User: What surface of arsenate reductase does this nanobody cover?

Target: MSVTIYHNPRCSKSRTTLELLQDKGAELTIVEYLNTPPSALELQNILGMLGMSPRELMRQKEAREAGLDDPALDDEALIAGMVANPIVIERPIVVAGGKARIGRPPEGVLDIL

Starting nanobody: EVQLVESGGGVVQPGRSLRLSCAASGFTDDDYSDHWVRQAPGKGLEWIGNIFDDGYTEYNPSLKSLVTISRDDSTNTLYLQMNSLRAEDTAIYYCARSDDDYDEIEHLQYWGKGTLVTVSS

In silico complex, binder last:
């Protein structure tokens, strides 16, 4: 089964999630999303799989620092903001078999494998 | 109220070792990185290294062989062990805390007041 992890190596939960996936022997694609931000379409697909709004995917402190906490911003603007400021995206995100899970806690991603 | 308090500075002879402490209190976030930074007289800030909430460490490559960063989670205390001290290690030493995504000194959010280390014969 192909598994994608949107990974930040400076995040402890992201590192633990990656280790769990490697221990399961998954065929991994590792996306360091701070270097290679997801496209707006990719984020829309991820949000649909997660069942989350853009605001639910954003880290609150980082979103405020990027000016993305404004309640007047619509979903399209928020997604564009995440593409431009990928630091605001909650991590890690694991995608497998048309499903997605945020690795918080890390072991929760095992549910979609 | 969040607080970082350094201790353990003082005058030490060249070639000796010194351990600095940084007591953290009032913090509630579980995603963080604790840093040691120093500033020699008349110089800019120099990053020494960090330790993440899970114990993973990173070091300035030029200092890696001379320093060790550790943390005692039961006392919420960060340590800097410095070995084979030289006069050029004379500096004010700061501890700082930020979330685990930022690696630039400009983004370190909470700072201690610093502790002076003087390496002198």
């Amino acid at each position: 089964m192909s598994v994608t992890i949107y990974h930040n190596p400076r995040c402890s939960k992201s590192r633990t999630t990656l280790e769990l996936l490697q221990d399961k022997g998954a065929e991994l694609t590792i996306v360091e999303y701070l270097n290679t931000p997801p496209s707006a379409l990719e984020l829309q697909n991820i949000l649909g799989m997660l069942g989350m709004s853009p605001r639910e995917l954003m880290r609150q402190k980082e979103a405020r620092e990027a000016g993305l906490d404004d309640p007047a911003l619509d979903d399209e603007a928020l997604i564009a903001g995440m593409v431009a400021n990928p630091i605001v995206i909650e991590r890690p995100i694991v995608v497998a078999g048309g499903k997605a899970r945020i690795g918080r806690p890390p072991e929760g991603v095992l549910d979609i494998l | 109220e969040v607080q970082l308090v350094e201790s353990g500075g003082g005058v030490v002879q060249p070639g000796r070792s010194l351990r600095l402490s940084c007591a953290a209190s009032g913090f509630t976030d579980d995603d963080y990185s604790d840093h040691w930074v120093r500033q020699a007289p008349g110089k800019g800030l120099e990053w020494i290294g960090n330790i993440f909430d899970d114990g993973y460490t990173e070091y300035n490559p030029s200092l890696k062989s001379l320093v060790t960063i550790s943390r005692d989670d039961s006392t919420n205390t960060l340590y800097l062990q410095m070995n084979s001290l030289r006069a050029e290690d004379t500096a004010i030493y700061y501890c700082a805390r930020s979330d685990d995504d930022y690696d630039e000194i400009e983004h370190l959010q909470y700072w201690g007041k610093g502790t002076l280390v003087t390496v002198s014969s």

Expert: It covers a patch of helices and loops that includes the target's Arg10, Ser12, Lys13, Arg15, Arg59, Lys61, Glu62, Arg91 and Arg104. Numbering runs sequentially along each chain, without an antibody scheme. Every structure and outcome here is computed, and none is measured.

User: The binder's Asp103, in CDR3, rests against target Arg10. What does D103P do?

Expert: It is predicted to leave binding about the same, so the starting design stays. Proline also lies against Arg10, which suggests that this contact does not need an acid.

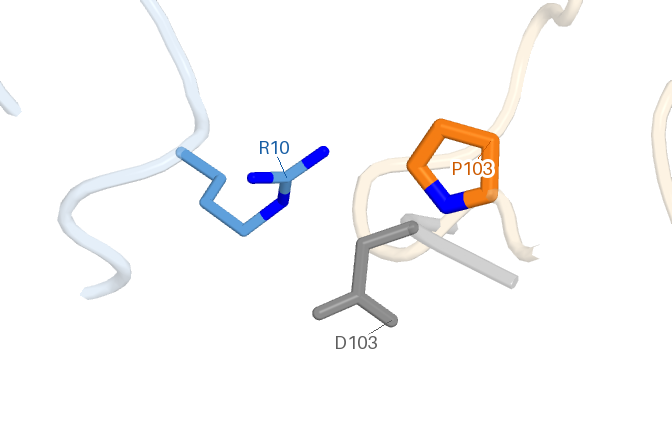
D103P beside target Arg10, with the old side chain gray, the new one orange and target residues blue. Throughout, dashed lines are the polar contacts of just the one model drawn; the text follows the consensus of the predictions, so the two can differ.

User: What about Y56G in CDR2, where the tyrosine leans on target Arg15?

Expert: This edit is predicted to impair binding. The design has no reliable placement on the target, so its contacts are unknown. Losing the ring probably removes a broad surface for the arginine to lie against.

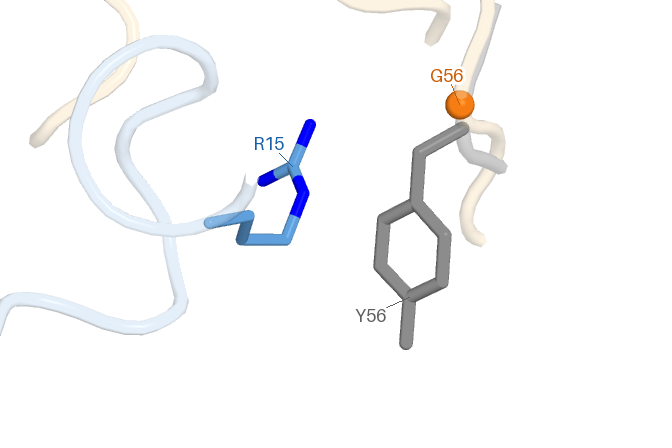
Y56G beside target Arg15.

User: The binder's Asp54 touches target Ser12 and forms a salt bridge with Arg15. How does D54R fare?

Expert: It is predicted to impair binding severely, and no dependable pose emerges. The likely cause is the charge reversal, which turns attraction to Arg15 into repulsion.

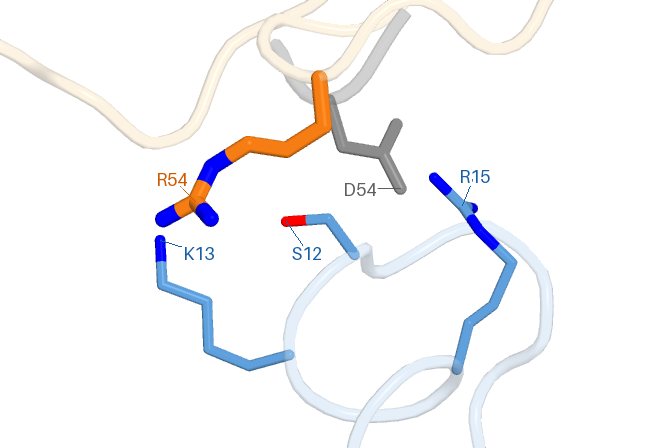
D54R laid onto the earlier design's pose, with target Ser12, Lys13 and Arg15.

User: In CDR1, Asp31 pairs with target Lys13 and Arg104. What happens with D31I?

Expert: Binding is predicted to be greatly impaired, with the nanobody's position left uncertain. Isoleucine cannot form salt bridges, so it presumably leaves both positive groups without their partner.

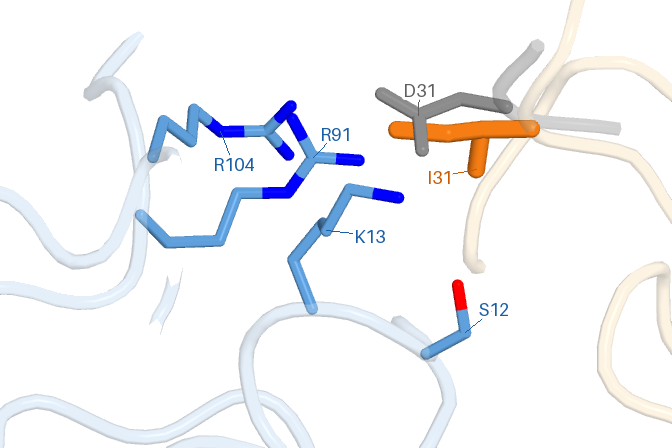
D31I among target Ser12, Lys13, Arg91 and Arg104.

User: And Q109E? That CDR3 glutamine makes a hydrogen bond to target Lys61.

Expert: Q109E is predicted to improve binding, giving a new best design so far. The hydrogen bond becomes a salt bridge. Glutamate has nearly the shape of glutamine, so it probably adds charge attraction while keeping the same reach.

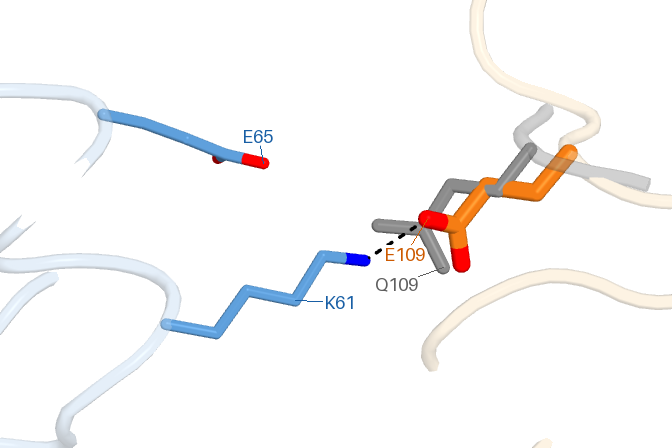
Q109E near target Lys61 and Glu65.

User: What if E109F replaces that glutamate, now paired with target Lys61?

Expert: That is predicted to impair binding, so Glu109 stays. The ring lies against target Lys61 and Glu65, but this contact seems a poor substitute for a charge pair. The binder's Asp31 and Asp100 also lose their respective salt bridges to target Lys13 and Arg91.

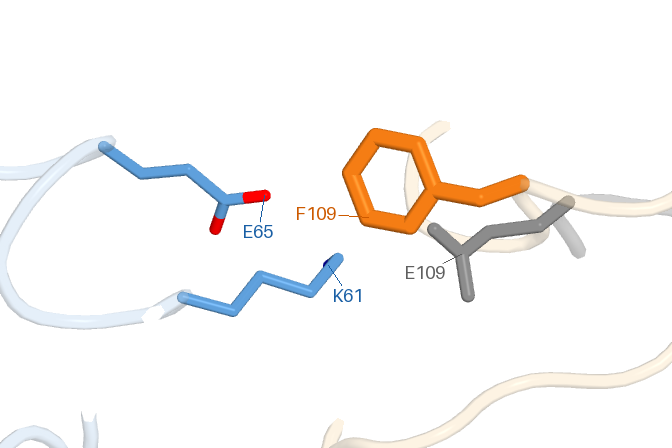
E109F near target Lys61 and Glu65.

User: The binder's Asp99 also pairs with target Lys61, while sitting near the like charge of Glu62. What does D99E do?

Expert: Although it keeps the charge, it is predicted to impair binding. Glu99 holds no lasting contact, and the binder's Asp100 trades target Arg10 and Arg91 for Lys61, close to the acidic Glu62 and Glu65. The extra methylene may disturb how CDR3 sits.

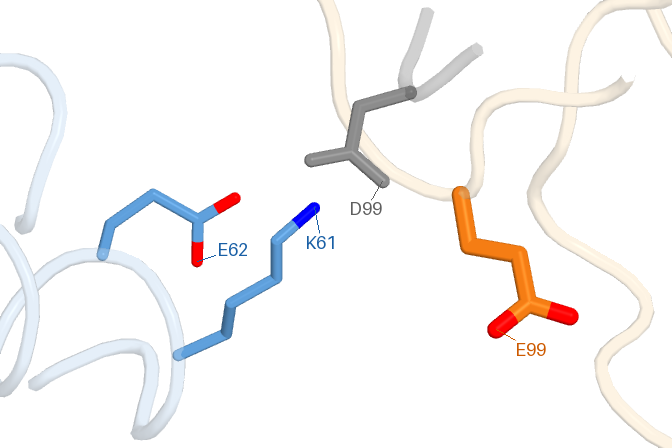
D99E near target Lys61 and Glu62.

User: Asp101 in CDR3 bridges to target Arg59 and Arg91, hydrogen-bonds to Asn8, has a backbone bond with Arg10, touches Ile87 and lies near Glu62. How about D101I?

Expert: The edit is predicted to impair binding. Isoleucine keeps the backbone bond and rests against Arg59 and Ile87, but both salt bridges and the Asn8 bond go. Nonpolar contact apparently cannot make up for them.

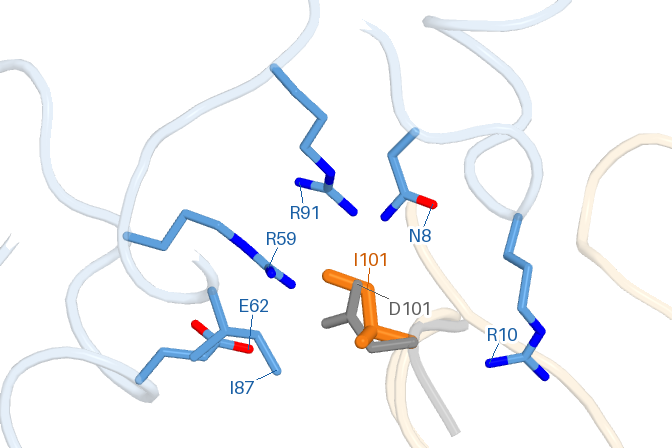
D101I among target Asn8, Arg10, Arg59, Glu62, Ile87 and Arg91.

User: Asp30 in CDR1 holds target Lys13 through a salt bridge and a backbone hydrogen bond. What follows from D30G?

Expert: Impaired binding is the prediction. Glycine makes no persistent contact with the target. The lost charge is the likely reason, and a more flexible loop may add to it.

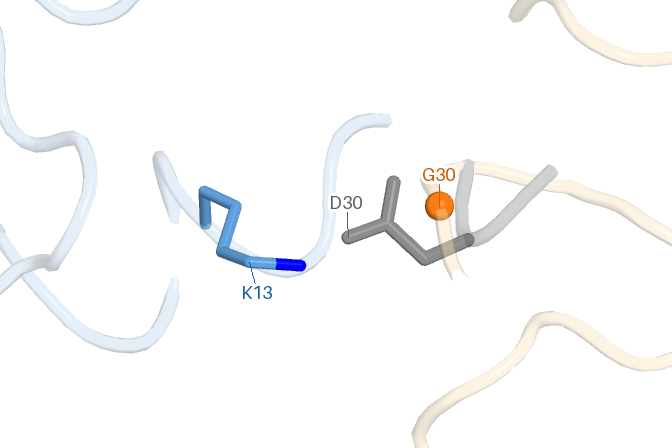
D30G beside target Lys13.

User: In the best design so far, Asp103 both touches target Arg10 and forms a salt bridge with it. What does D103S do?

Expert: It is predicted to improve binding and is carried forward with Q109E. Serine only grazes Arg10, and the salt bridge is gone, so the contacts do not explain the gain.

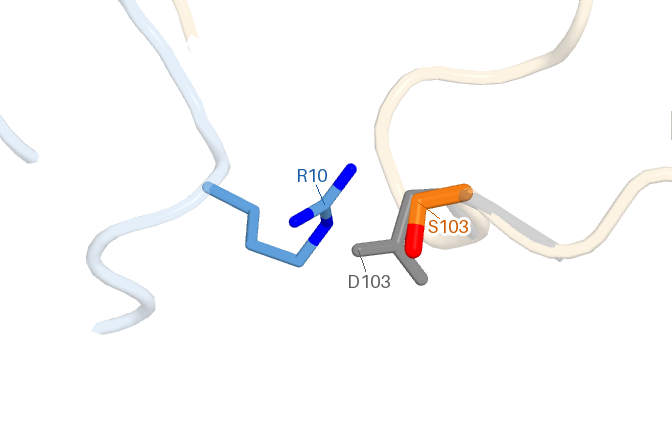
D103S beside target Arg10.

User: The binder's Asp100 has a salt bridge to target Arg91 and a backbone hydrogen bond with Arg10. How does D100T fare?

Expert: This edit is predicted to improve binding, and it joins Q109E and D103S in the best design so far. Threonine settles against target Lys61 and Glu62 instead. The binder's Asp31 gains a salt bridge to target Arg59 while losing the one to Lys13. The binder's Asp99 gains a backbone bond with Arg59 and no longer crowds Glu62. A neutral residue here may let this acidic loop sit more comfortably beside the target's glutamate.

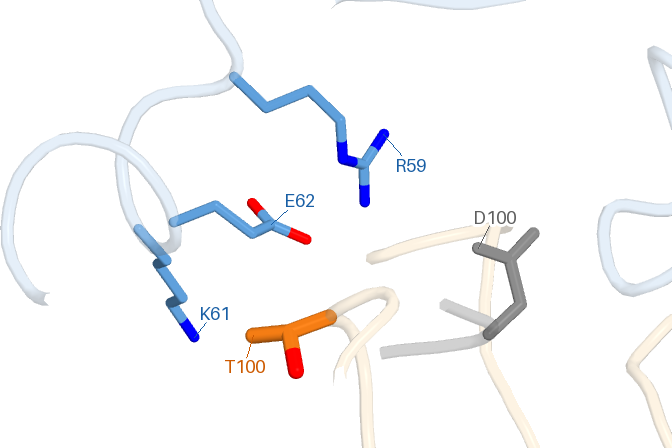
D100T with the old binder laid onto the new pose, near target Arg59, Lys61 and Glu62.

User: The binder's Asp101 still engages target Asn8, Arg59, Ile87 and Arg91, and its backbone bond is now with Glu62. What about D101S?

Expert: It is predicted to impair binding sharply. Serine keeps the Asn8 hydrogen bond and makes a backbone bond with Arg10, but both salt bridges vanish, as does the packing of the binder's Thr100. Polarity alone seems insufficient next to two arginines.

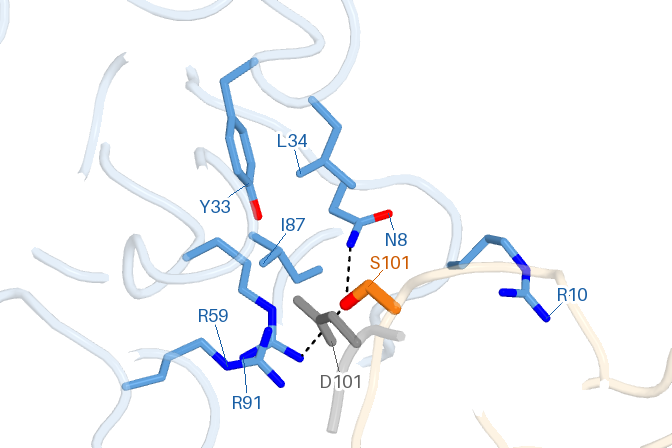
D101S among target Asn8, Arg10, Tyr33, Leu34, Arg59, Ile87 and Arg91.

User: Asp53 in CDR2 hydrogen-bonds to target Ser12. What happens with D53S?

Expert: A large impairment of binding is predicted, and the complex has no trustworthy arrangement. Serine may be too short to keep that bond, or the negative charge may matter on this basic surface. This design cannot separate the two explanations.

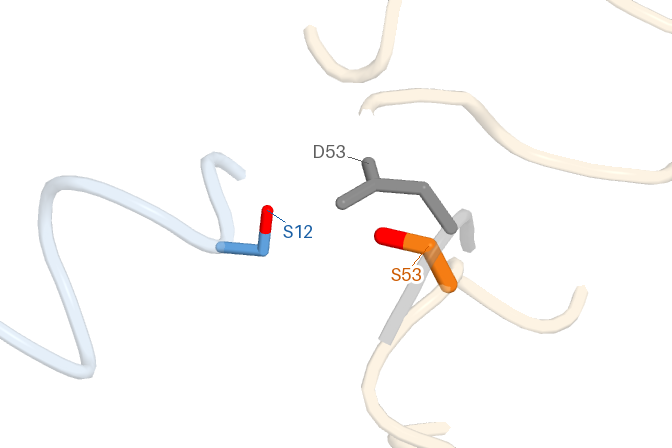
D53S beside target Ser12.

User: And D99S? The aspartate now lies against target Lys61, pairs with its charge and has a backbone bond with Arg59.

Expert: Predicted binding is essentially unchanged, and Asp99 is retained. Serine keeps the backbone bond and hydrogen-bonds to Lys61, though the binder's Tyr110 loses its own bond to that lysine. Taken with D99E, this suggests that a short polar side chain matters more here than charge.

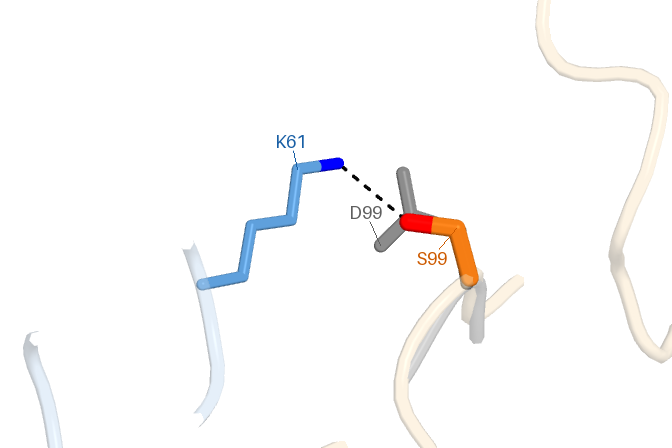
D99S beside target Lys61.

User: Asn50 in CDR2 only brushes target Arg10. What does N50W do?

Expert: Tryptophan is predicted to impair binding heavily, leaving no clear docked position. There is probably too little room for so large a ring, although no contacts are available to confirm that.

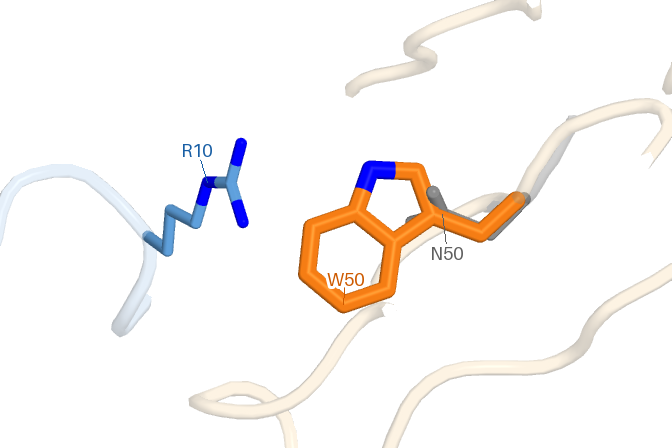
N50W beside target Arg10.

User: How about Y56E, at the tyrosine that rests on target Arg15?

Expert: It is predicted to impair binding greatly. Glutamate still touches Arg15 but forms no salt bridge, and the binder's Asp31 and Asp99 lose their bonds to target Arg59. Since glycine also fares poorly, the position seems to need the tyrosine's ring, which an opposite charge does not replace.

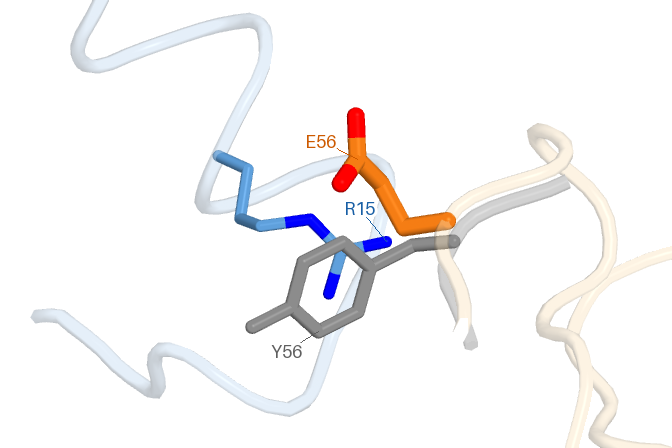
Y56E beside target Arg15.

User: What does D101I do with Thr100 and Ser103 in the binder? The aspartate pairs with target Arg59 and Arg91 and contacts Asn8, Glu62 and Ile87.

Expert: Here it is predicted to impair binding severely. Isoleucine touches Asn8 and Ile87 and has a backbone bond with Arg10, but makes neither salt bridge. The binder's Asp31 and Asp99 also let go of Arg59. All the designs that edit this position point to a need for its carboxylate.

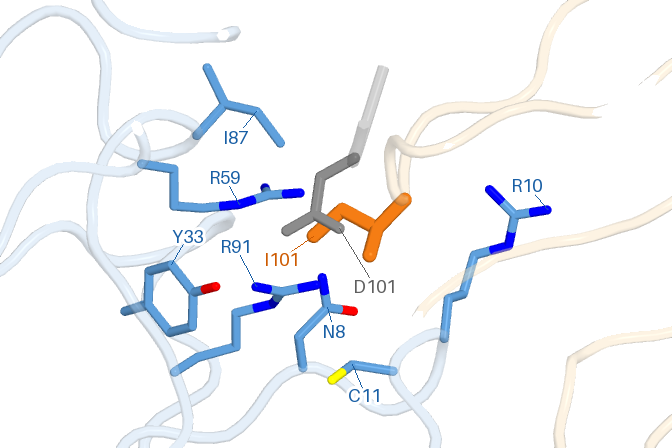
D101I among target Asn8, Arg10, Cys11, Tyr33, Arg59, Ile87 and Arg91.

User: Which design is best overall?

Expert: The best carries D100T/D103S/Q109E: EVQLVESGGGVVQPGRSLRLSCAASGFTDDDYSDHWVRQAPGKGLEWIGNIFDDGYTEYNPSLKSLVTISRDDSTNTLYLQMNSLRAEDTAIYYCARSDTDYSEIEHLEYWGKGTLVTVSS

Together these edits are predicted to improve binding greatly over the start, and the interface is modelled with confidence.

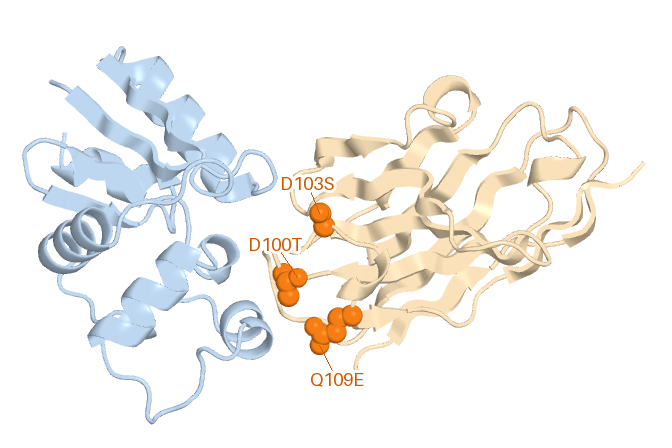
The whole final complex, with the target pale blue, the binder pale orange and side chains that differ from the start as orange spheres.

User: What does this target want from a binder?

Expert: The predictions favor acids placed directly against its basic residues. The binder's Asp101 meets target Arg59 and Arg91, and its Asp31 meets those two and Arg104. The binder's Asp30, Asp54 and Glu109 pair with target Lys13, Arg15 and Lys61, respectively. In CDR2, the predictions also favor Asp53 for target Ser12 and the Tyr56 ring for Arg15. The binder's Phe52 and Glu58 contact target Arg10, and its Tyr102 lies on target Glu62, Glu65 and Ile87, but no edit tests these three.

Acid is not favored everywhere. Small neutral hydroxyl side chains do better than aspartate at binder positions 100 and 103, and position 99 accepts either aspartate or serine. The predictions argue against removing or reversing the key charges, lengthening the side chain at 99, putting a bulky ring at 50 or 109, and giving up the ring at 56.